User: The target is an XRE family transcriptional regulator from the Terrabacteria group.

Target sequence: MARISSPASEHIGARITAVRKSQHMTVDQLGVASRIDSSNIRSYESGRALMSLPSLVRIAEALGVEAGQLLDGVTSQMFGR

Starting antibody Fv, numbered sequentially along each chain: VH: QVQLVQSGAEVKKPGSSVKVSCKASGGTLLDYAVSWVRQAPGQGLEWMGGIIRLLGAINYAQKFQGRVTITADESTSTAYMELSSLRSEDTAVYYCARSDDRYQLGSFDYWGRGTLVTVSS VL: DIQMTQSPSTLSASVGDRVTITCRASEGFSFELAWYQQKPGKAPKLLIYKTSTLQSGVPSRFSGSRSGTEFTLTISSLQPDDFATYYCQQSGFSGVTFGGGTKVEIK

Advisor: All structures and outcomes here are computed predictions, and none has been tested by experiment.

User: Is light S30G deleterious to binding?

Advisor: Yes, it is predicted to be deleterious. Light Ser30, in CDR-L1, only grazes target Gly64, Val65, Glu66 and Gln69, yet with glycine there the binder has no reliable placement. Glycine frees the backbone, so it may loosen a loop that also carries the contacting light Phe29 and Phe31. The starting sequence remains the working design.

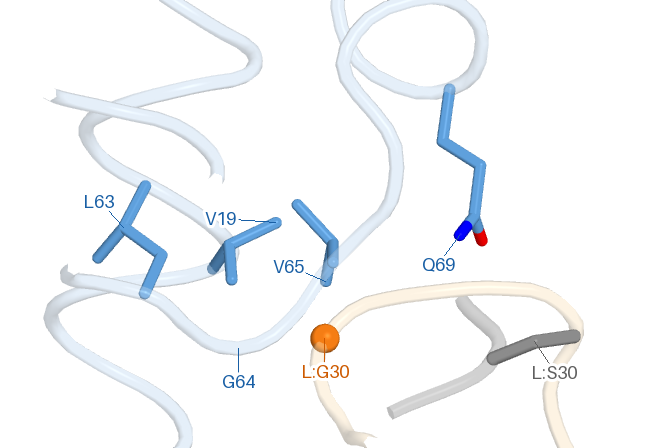
Light S30G overlaid on the earlier pose near target Gly64, Val65 and Gln69, with the old side chain gray, the new orange and target residues blue. Here and below, any dashes link polar atoms that lie close in one sampled model; some don't hold up in repeat predictions, and the text doesn't count them.

User: My claim is that light S94E makes a better binder than the working design. Agree or disagree?

Advisor: Disagree; it is predicted to bind worse. Light Ser94, in CDR-L3, rests against target Gln23, while the glutamate variant settles into no dependable pose. A longer, charged side chain may be hard to accommodate there. Serine stays.

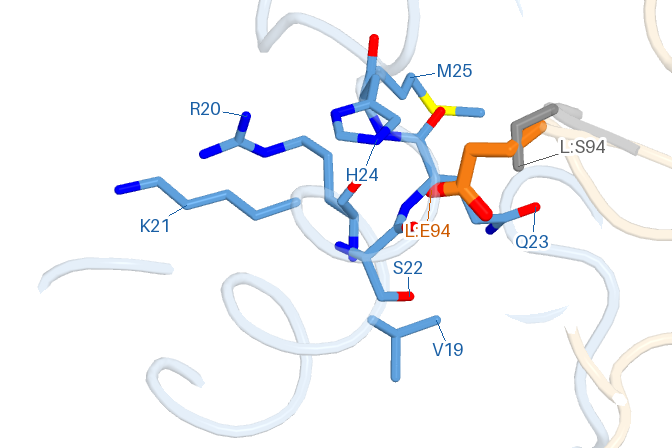
Light S94E overlaid on the earlier pose, beside target Ser22, Gln23, His24 and Met25.

User: Do heavy F108L and D109Q, together with light S30R and L33F, make the binder stick better?

Advisor: Yes, they improve predicted binding, and all four enter the working design. Heavy positions 108 and 109 in CDR-H3 and light position 33 in CDR-L1 make no lasting target contact before or after, and light Arg30 loses the serine's faint contacts. Elsewhere, heavy Gln104 now packs against target Gly64. The loops may be subtly repositioned, but no single replacement can take the credit.

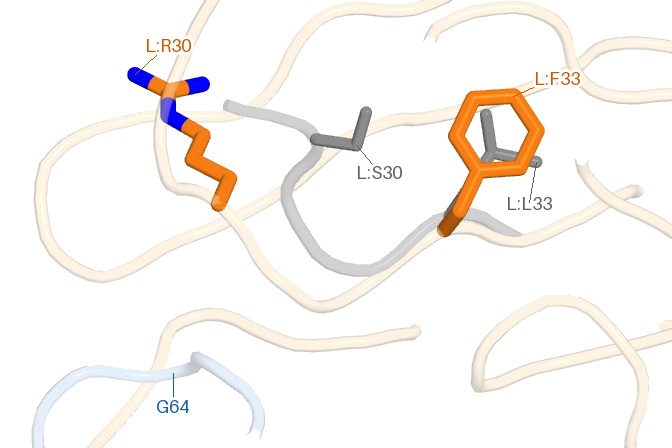
Light S30R and L33F with target Gly64, the old binder overlaid on the new pose.

User: Is the light G92E variant a weaker or stronger partner?

Advisor: Much weaker, the prediction suggests. Light Gly92, in CDR-L3, just brushes target Gln23, and glutamate leaves the complex without a trustworthy pose. There is probably too little room for a long, charged group so near the interface. The replacement is dropped.

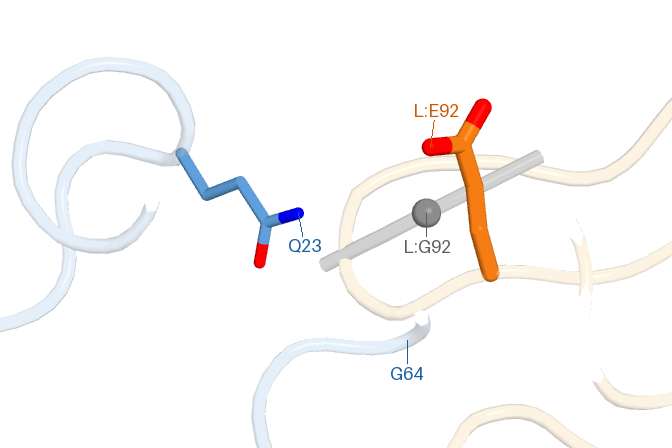
Light G92E with target Gln23 and Gly64.

User: How does light F93L alter recognition of the target?

Advisor: Predicted recognition worsens greatly. Light Phe93, in CDR-L3, hydrogen-bonds through its backbone to target Gln23 and packs against Gln23 and Met25. With leucine, no convincing pose emerges. Leucine offers the same backbone groups, so the likely loss is the broad, flat ring, whose packing may hold that bond in place. Phenylalanine stays.

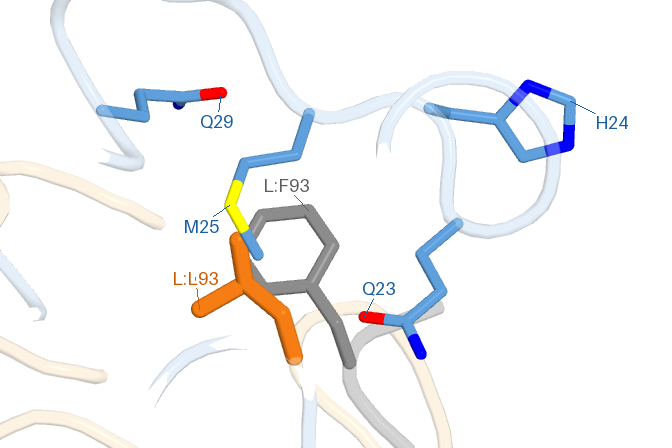
Light F93L with target Gln23, His24, Met25 and Gln29.

User: Is heavy L54N deleterious?

Advisor: No; it is predicted to be advantageous, and it joins the working design. Leucine and asparagine at this CDR-H2 position both only skim target Val32. The new contact lies elsewhere, a hydrogen bond from the backbone of light Arg30 to target Gln69. A polar residue may suit a spot with so little to pack against, but the local contacts do not explain the gain.

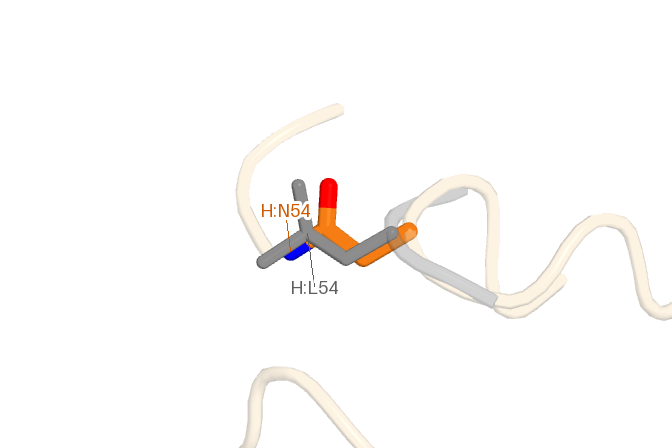
Heavy L54N, with no target residue near enough to be drawn.

User: I claim that heavy L55Y gives a better binder. Do you agree?

Advisor: I disagree; it is expected to bind far worse. Heavy Leu55, also in CDR-H2, makes a backbone hydrogen bond to target Gln29 and packs against Gln29 and Val32 on a helix. The tyrosine variant cannot be placed with confidence. Its long, rigid ring probably fits poorly where the branched leucine nestles, so leucine is retained.

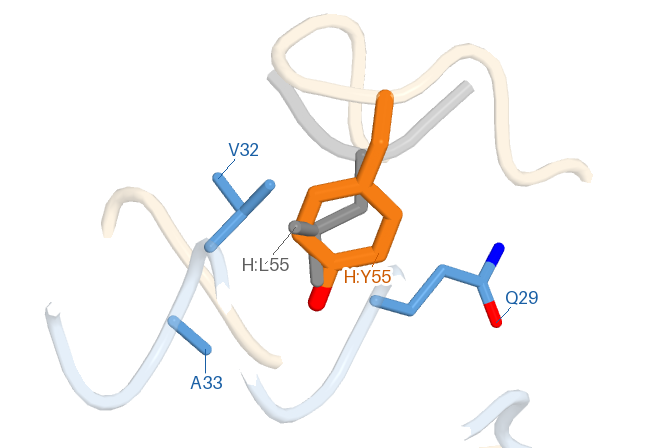
Heavy L55Y overlaid on the earlier pose, with target Gln29, Val32 and Ala33.

User: Does light F29W help the binder hold the target?

Advisor: No, it makes predicted binding much worse. In the working design, light Phe29 lies on target Ala18 and Val19, a small hydrophobic patch on a helix. Tryptophan yields no reliable pose. It is also aromatic, but its double ring may be too bulky for this site. It is not kept.

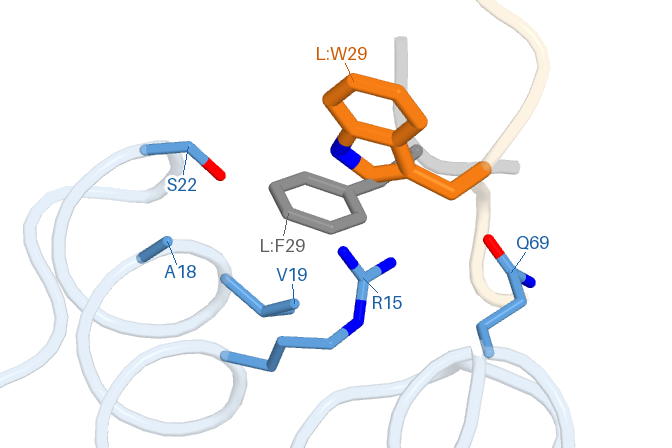
Light F29W overlaid on the earlier pose, with target Arg15, Ala18, Val19 and Ser22.

User: With heavy Asn54 now present, is the light F93L variant a weaker or stronger partner?

Advisor: Again far weaker, according to the prediction. Light Phe93 still has its backbone bond to target Gln23 and its packing on Gln23 and Met25, and leucine again leaves the pose uncertain. Seeing this in both backgrounds suggests that a hydrophobic side chain alone is not enough here. The working design is unchanged.

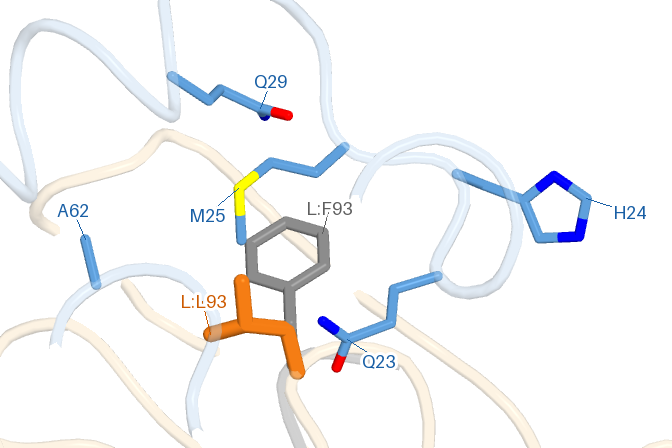
Light F93L overlaid on the earlier pose, with target Gln23, Met25, Gln29 and Ala62.

User: What does light F29Y do to recognition?

Advisor: Modelled recognition becomes much worse, so phenylalanine stays. Tyrosine packs against target Ala18 and Val19 just as phenylalanine does, so the contacts do not account for the drop. One possibility is that the added hydroxyl is partly shielded from water without finding a hydrogen-bond partner.

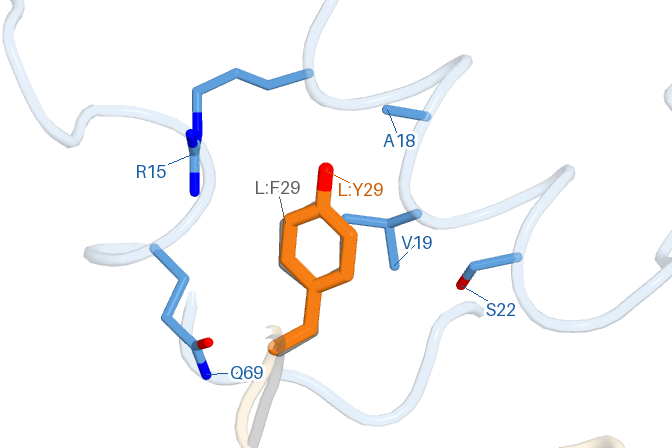
Light F29Y with target Arg15, Ala18, Val19 and Ser22.

User: Are heavy A57T and Q104H, combined with light F29E and F93W, deleterious?

Advisor: Yes, severely so in the prediction, and none is kept. Beforehand, heavy Ala57 in CDR-H2 grazes target Gln29, and heavy Gln104 hydrogen-bonds to the backbone of target Ala62. Light Phe29 covers target Ala18 and Val19, while light Phe93 engages target Gln23 and Met25. Afterwards there is no credible pose. Several anchoring residues change at once, so the blame cannot be divided.

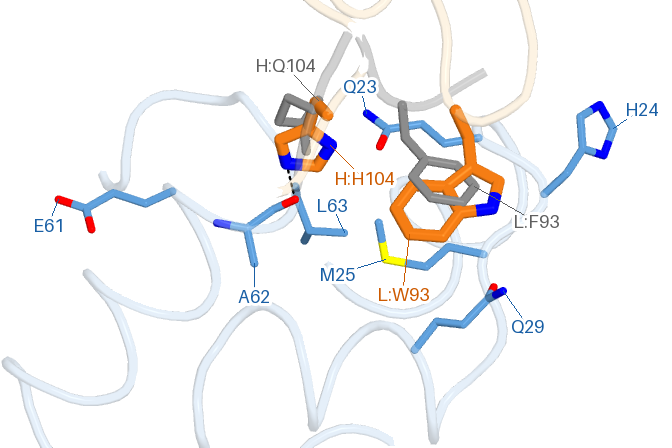
Light F93W and heavy Q104H with target Gln23, Met25, Ala62 and Leu63.

User: Suppose I say that light S91G with G92S binds better than the working design. Agree or disagree?

Advisor: Agree, it is predicted to bind better, and both are carried forward. Light position 91 has no stable target contact either way, but light Ser92 packs against target Gln23, which glycine only brushed. Heavy Gln104 also gains hydrogen bonds to target Gln23 and the backbone of Leu63. A small serine seems to fit where glutamate did not, and the neighbouring glycine may let CDR-L3 adjust, though their effects cannot be separated.

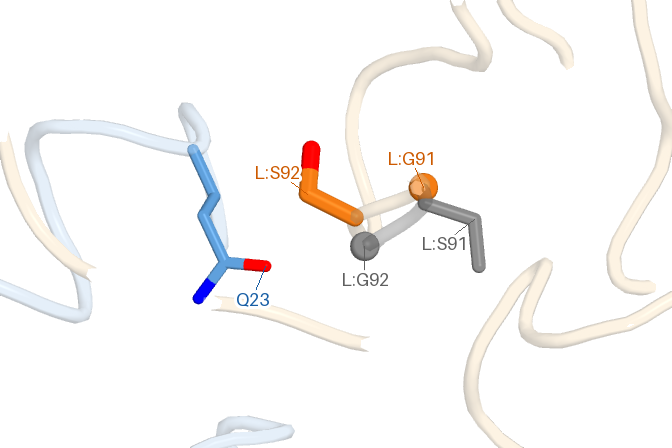
Light S91G and G92S with target Gln23.

User: Does heavy L55G, along with light F31L, E32D and F93L, tighten binding?

Advisor: No, predicted binding is far poorer, and the set is discarded. Heavy Leu55 loses the side chain that meets target Gln29 and Val32. The rings also go from light Phe31, which lies against target Val19, Gln23 and Val65, and from light Phe93, against target Gln23 and Met25. Light Glu32 only skims target Gly64. The variant has no dependable pose, plausibly because so much packing is removed. Light F93L is harmful alone, so the others cannot be judged individually.

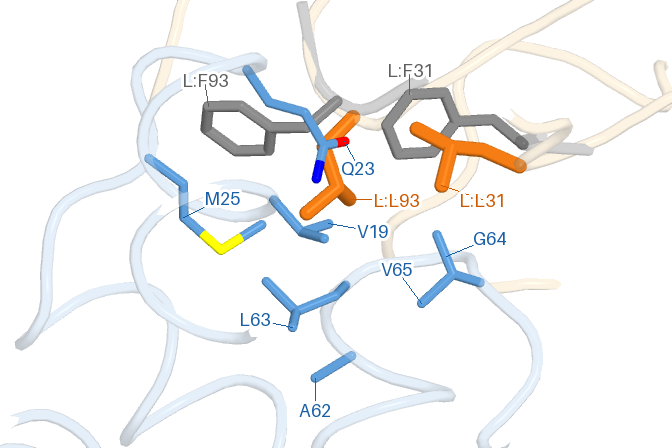
Light F93L and F31L overlaid on the earlier pose, with target Val19, Gln23, Met25 and Val65.

User: Is light F29E, by itself, a weaker or stronger partner?

Advisor: Much weaker, as modelled. Light Phe29 now packs against target Ala18, Val19 and Ser22, whereas glutamate keeps only a faint touch on Ser22. Light Phe31 also loses its contact with target Val19. A carboxylate is a poor match for this nonpolar patch, and the two phenylalanines may support each other there. Phenylalanine remains.

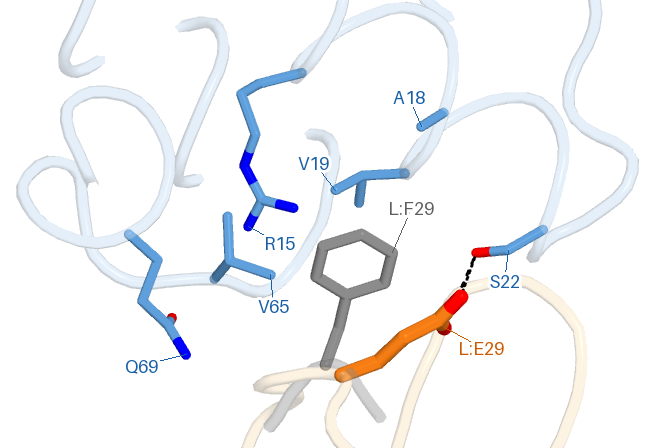
Light F29E with target Ala18, Val19, Ser22 and Val65.

User: How does heavy D101N change recognition?

Advisor: Predicted recognition improves greatly, and the working design takes it on. Neither aspartate nor asparagine at this CDR-H3 position has a persistent target contact, so the contacts offer no explanation. The replacement removes a negative charge while keeping nearly the same shape. That might steady the loop or ease repulsion from target Glu61 and Glu66, but both ideas are conjecture.

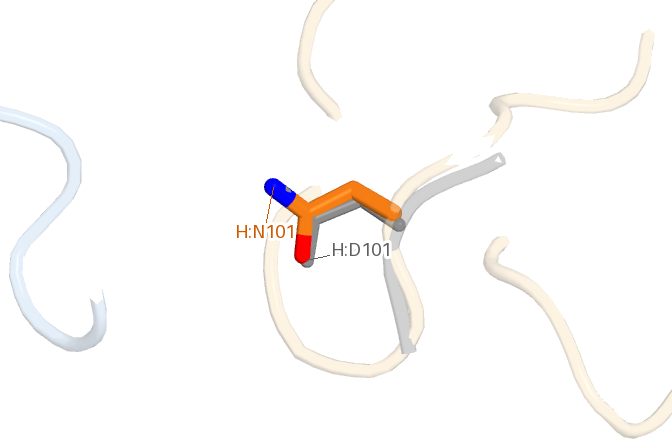
Heavy D101N, with no target residue within drawing distance.

User: Is light R30N deleterious?

Advisor: Yes, the prediction is that it weakens binding. Light Arg30 bonds to target Gln69 through its backbone and also packs against it. Asparagine keeps the bond but loses the packing, and although light Phe29 gains contact with target Ser22, that does not compensate. Arginine's length, and perhaps its charge near target Glu66, seems useful. Arginine is retained.

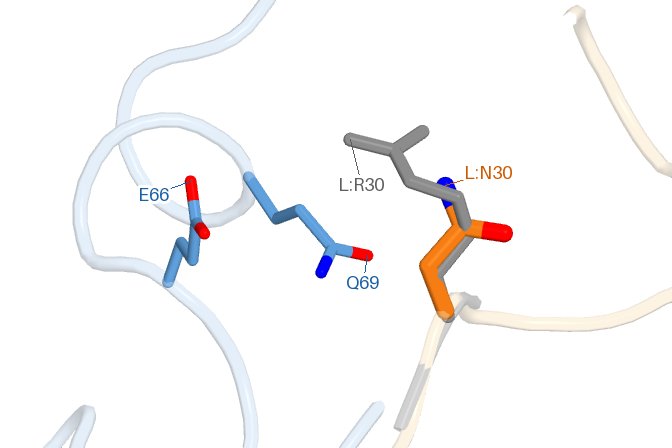
Light R30N with target Glu66 and Gln69.

User: I propose that light F29L, R30P, F31Y and S94R together make a better binder. Do you agree?

Advisor: No; they are predicted to bind far worse and are not adopted. Light Leu29 loses the hold on target Ala18 and Val19. Light Pro30 rests on target Val65 but gives up the bond and packing with Gln69. Light Tyr31 keeps target Gln23 and Val65, trading Val19 for a hydrogen bond to Ser22. Light Arg94 adds target His24 to its Gln23 contact, and light Phe93 reaches target Gln29. The new contacts apparently cannot repay the lost ones, though no replacement is isolated.

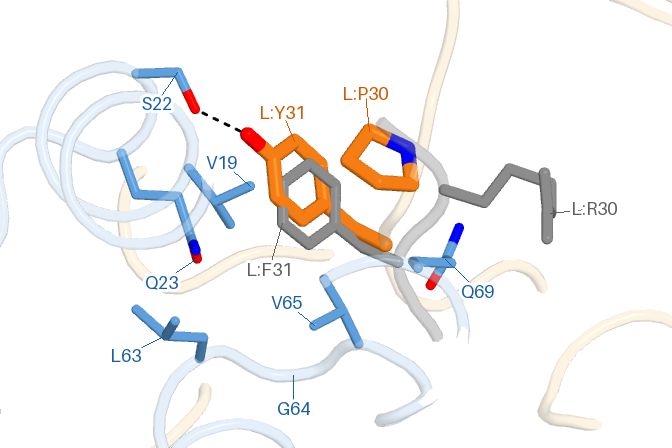
Light F31Y and R30P with target Val19, Ser22, Gln23, Val65 and Gln69.

User: Which design is best overall, and what does this target want from a binder?

Advisor: The best is the working design reached at the heavy D101N step. It carries heavy L54N, D101N, F108L and D109Q, plus light S30R, L33F, S91G and G92S. Its interface is confidently modelled, and it is predicted to bind far better than the start.

Its sequence is: VH: QVQLVQSGAEVKKPGSSVKVSCKASGGTLLDYAVSWVRQAPGQGLEWMGGIIRNLGAINYAQKFQGRVTITADESTSTAYMELSSLRSEDTAVYYCARSDNRYQLGSLQYWGRGTLVTVSS VL: DIQMTQSPSTLSASVGDRVTITCRASEGFRFEFAWYQQKPGKAPKLLIYKTSTLQSGVPSRFSGSRSGTEFTLTISSLQPDDFATYYCQQGSFSGVTFGGGTKVEIK

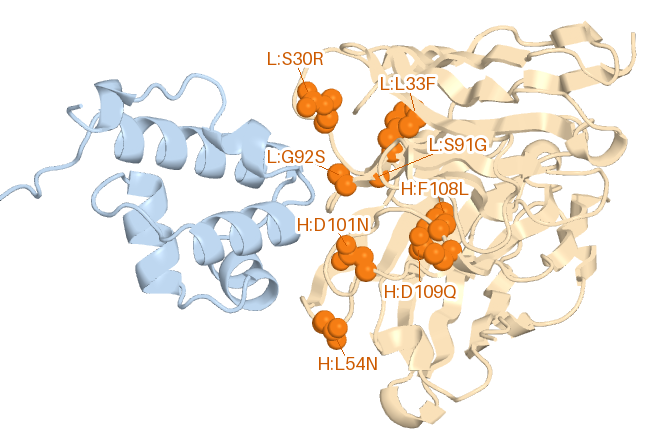
The whole final complex, with the target pale blue, the binder pale orange and side chains that differ from the start as orange spheres.

The predictions favor phenylalanine at light 29, over target Ala18 and Val19, and at light 93, against target Gln23 and Met25. Light Phe31 spans target Val19, Gln23 and Val65, though it is never varied alone. Heavy Leu55 suits the helix bearing target Gln29, Val32 and Ala33, with heavy Tyr103 also on Ala33.

Around this packing, they favor small serines at light 92 and 94 beside target Gln23, and a long arginine at light 30 against target Gln69. The amide of heavy Gln104 bonds to target Gln23 and the backbone of Ala62 and Leu63. At heavy 54 and 101, which make little or no contact, asparagine is preferred.

They argue against glutamate at light 29, 92 or 94, tyrosine or tryptophan at light 29, glycine or asparagine at light 30, leucine at light 93 and tyrosine at heavy 55. The computed gains come from leaving the hydrophobic anchors intact and adjusting the residues around them.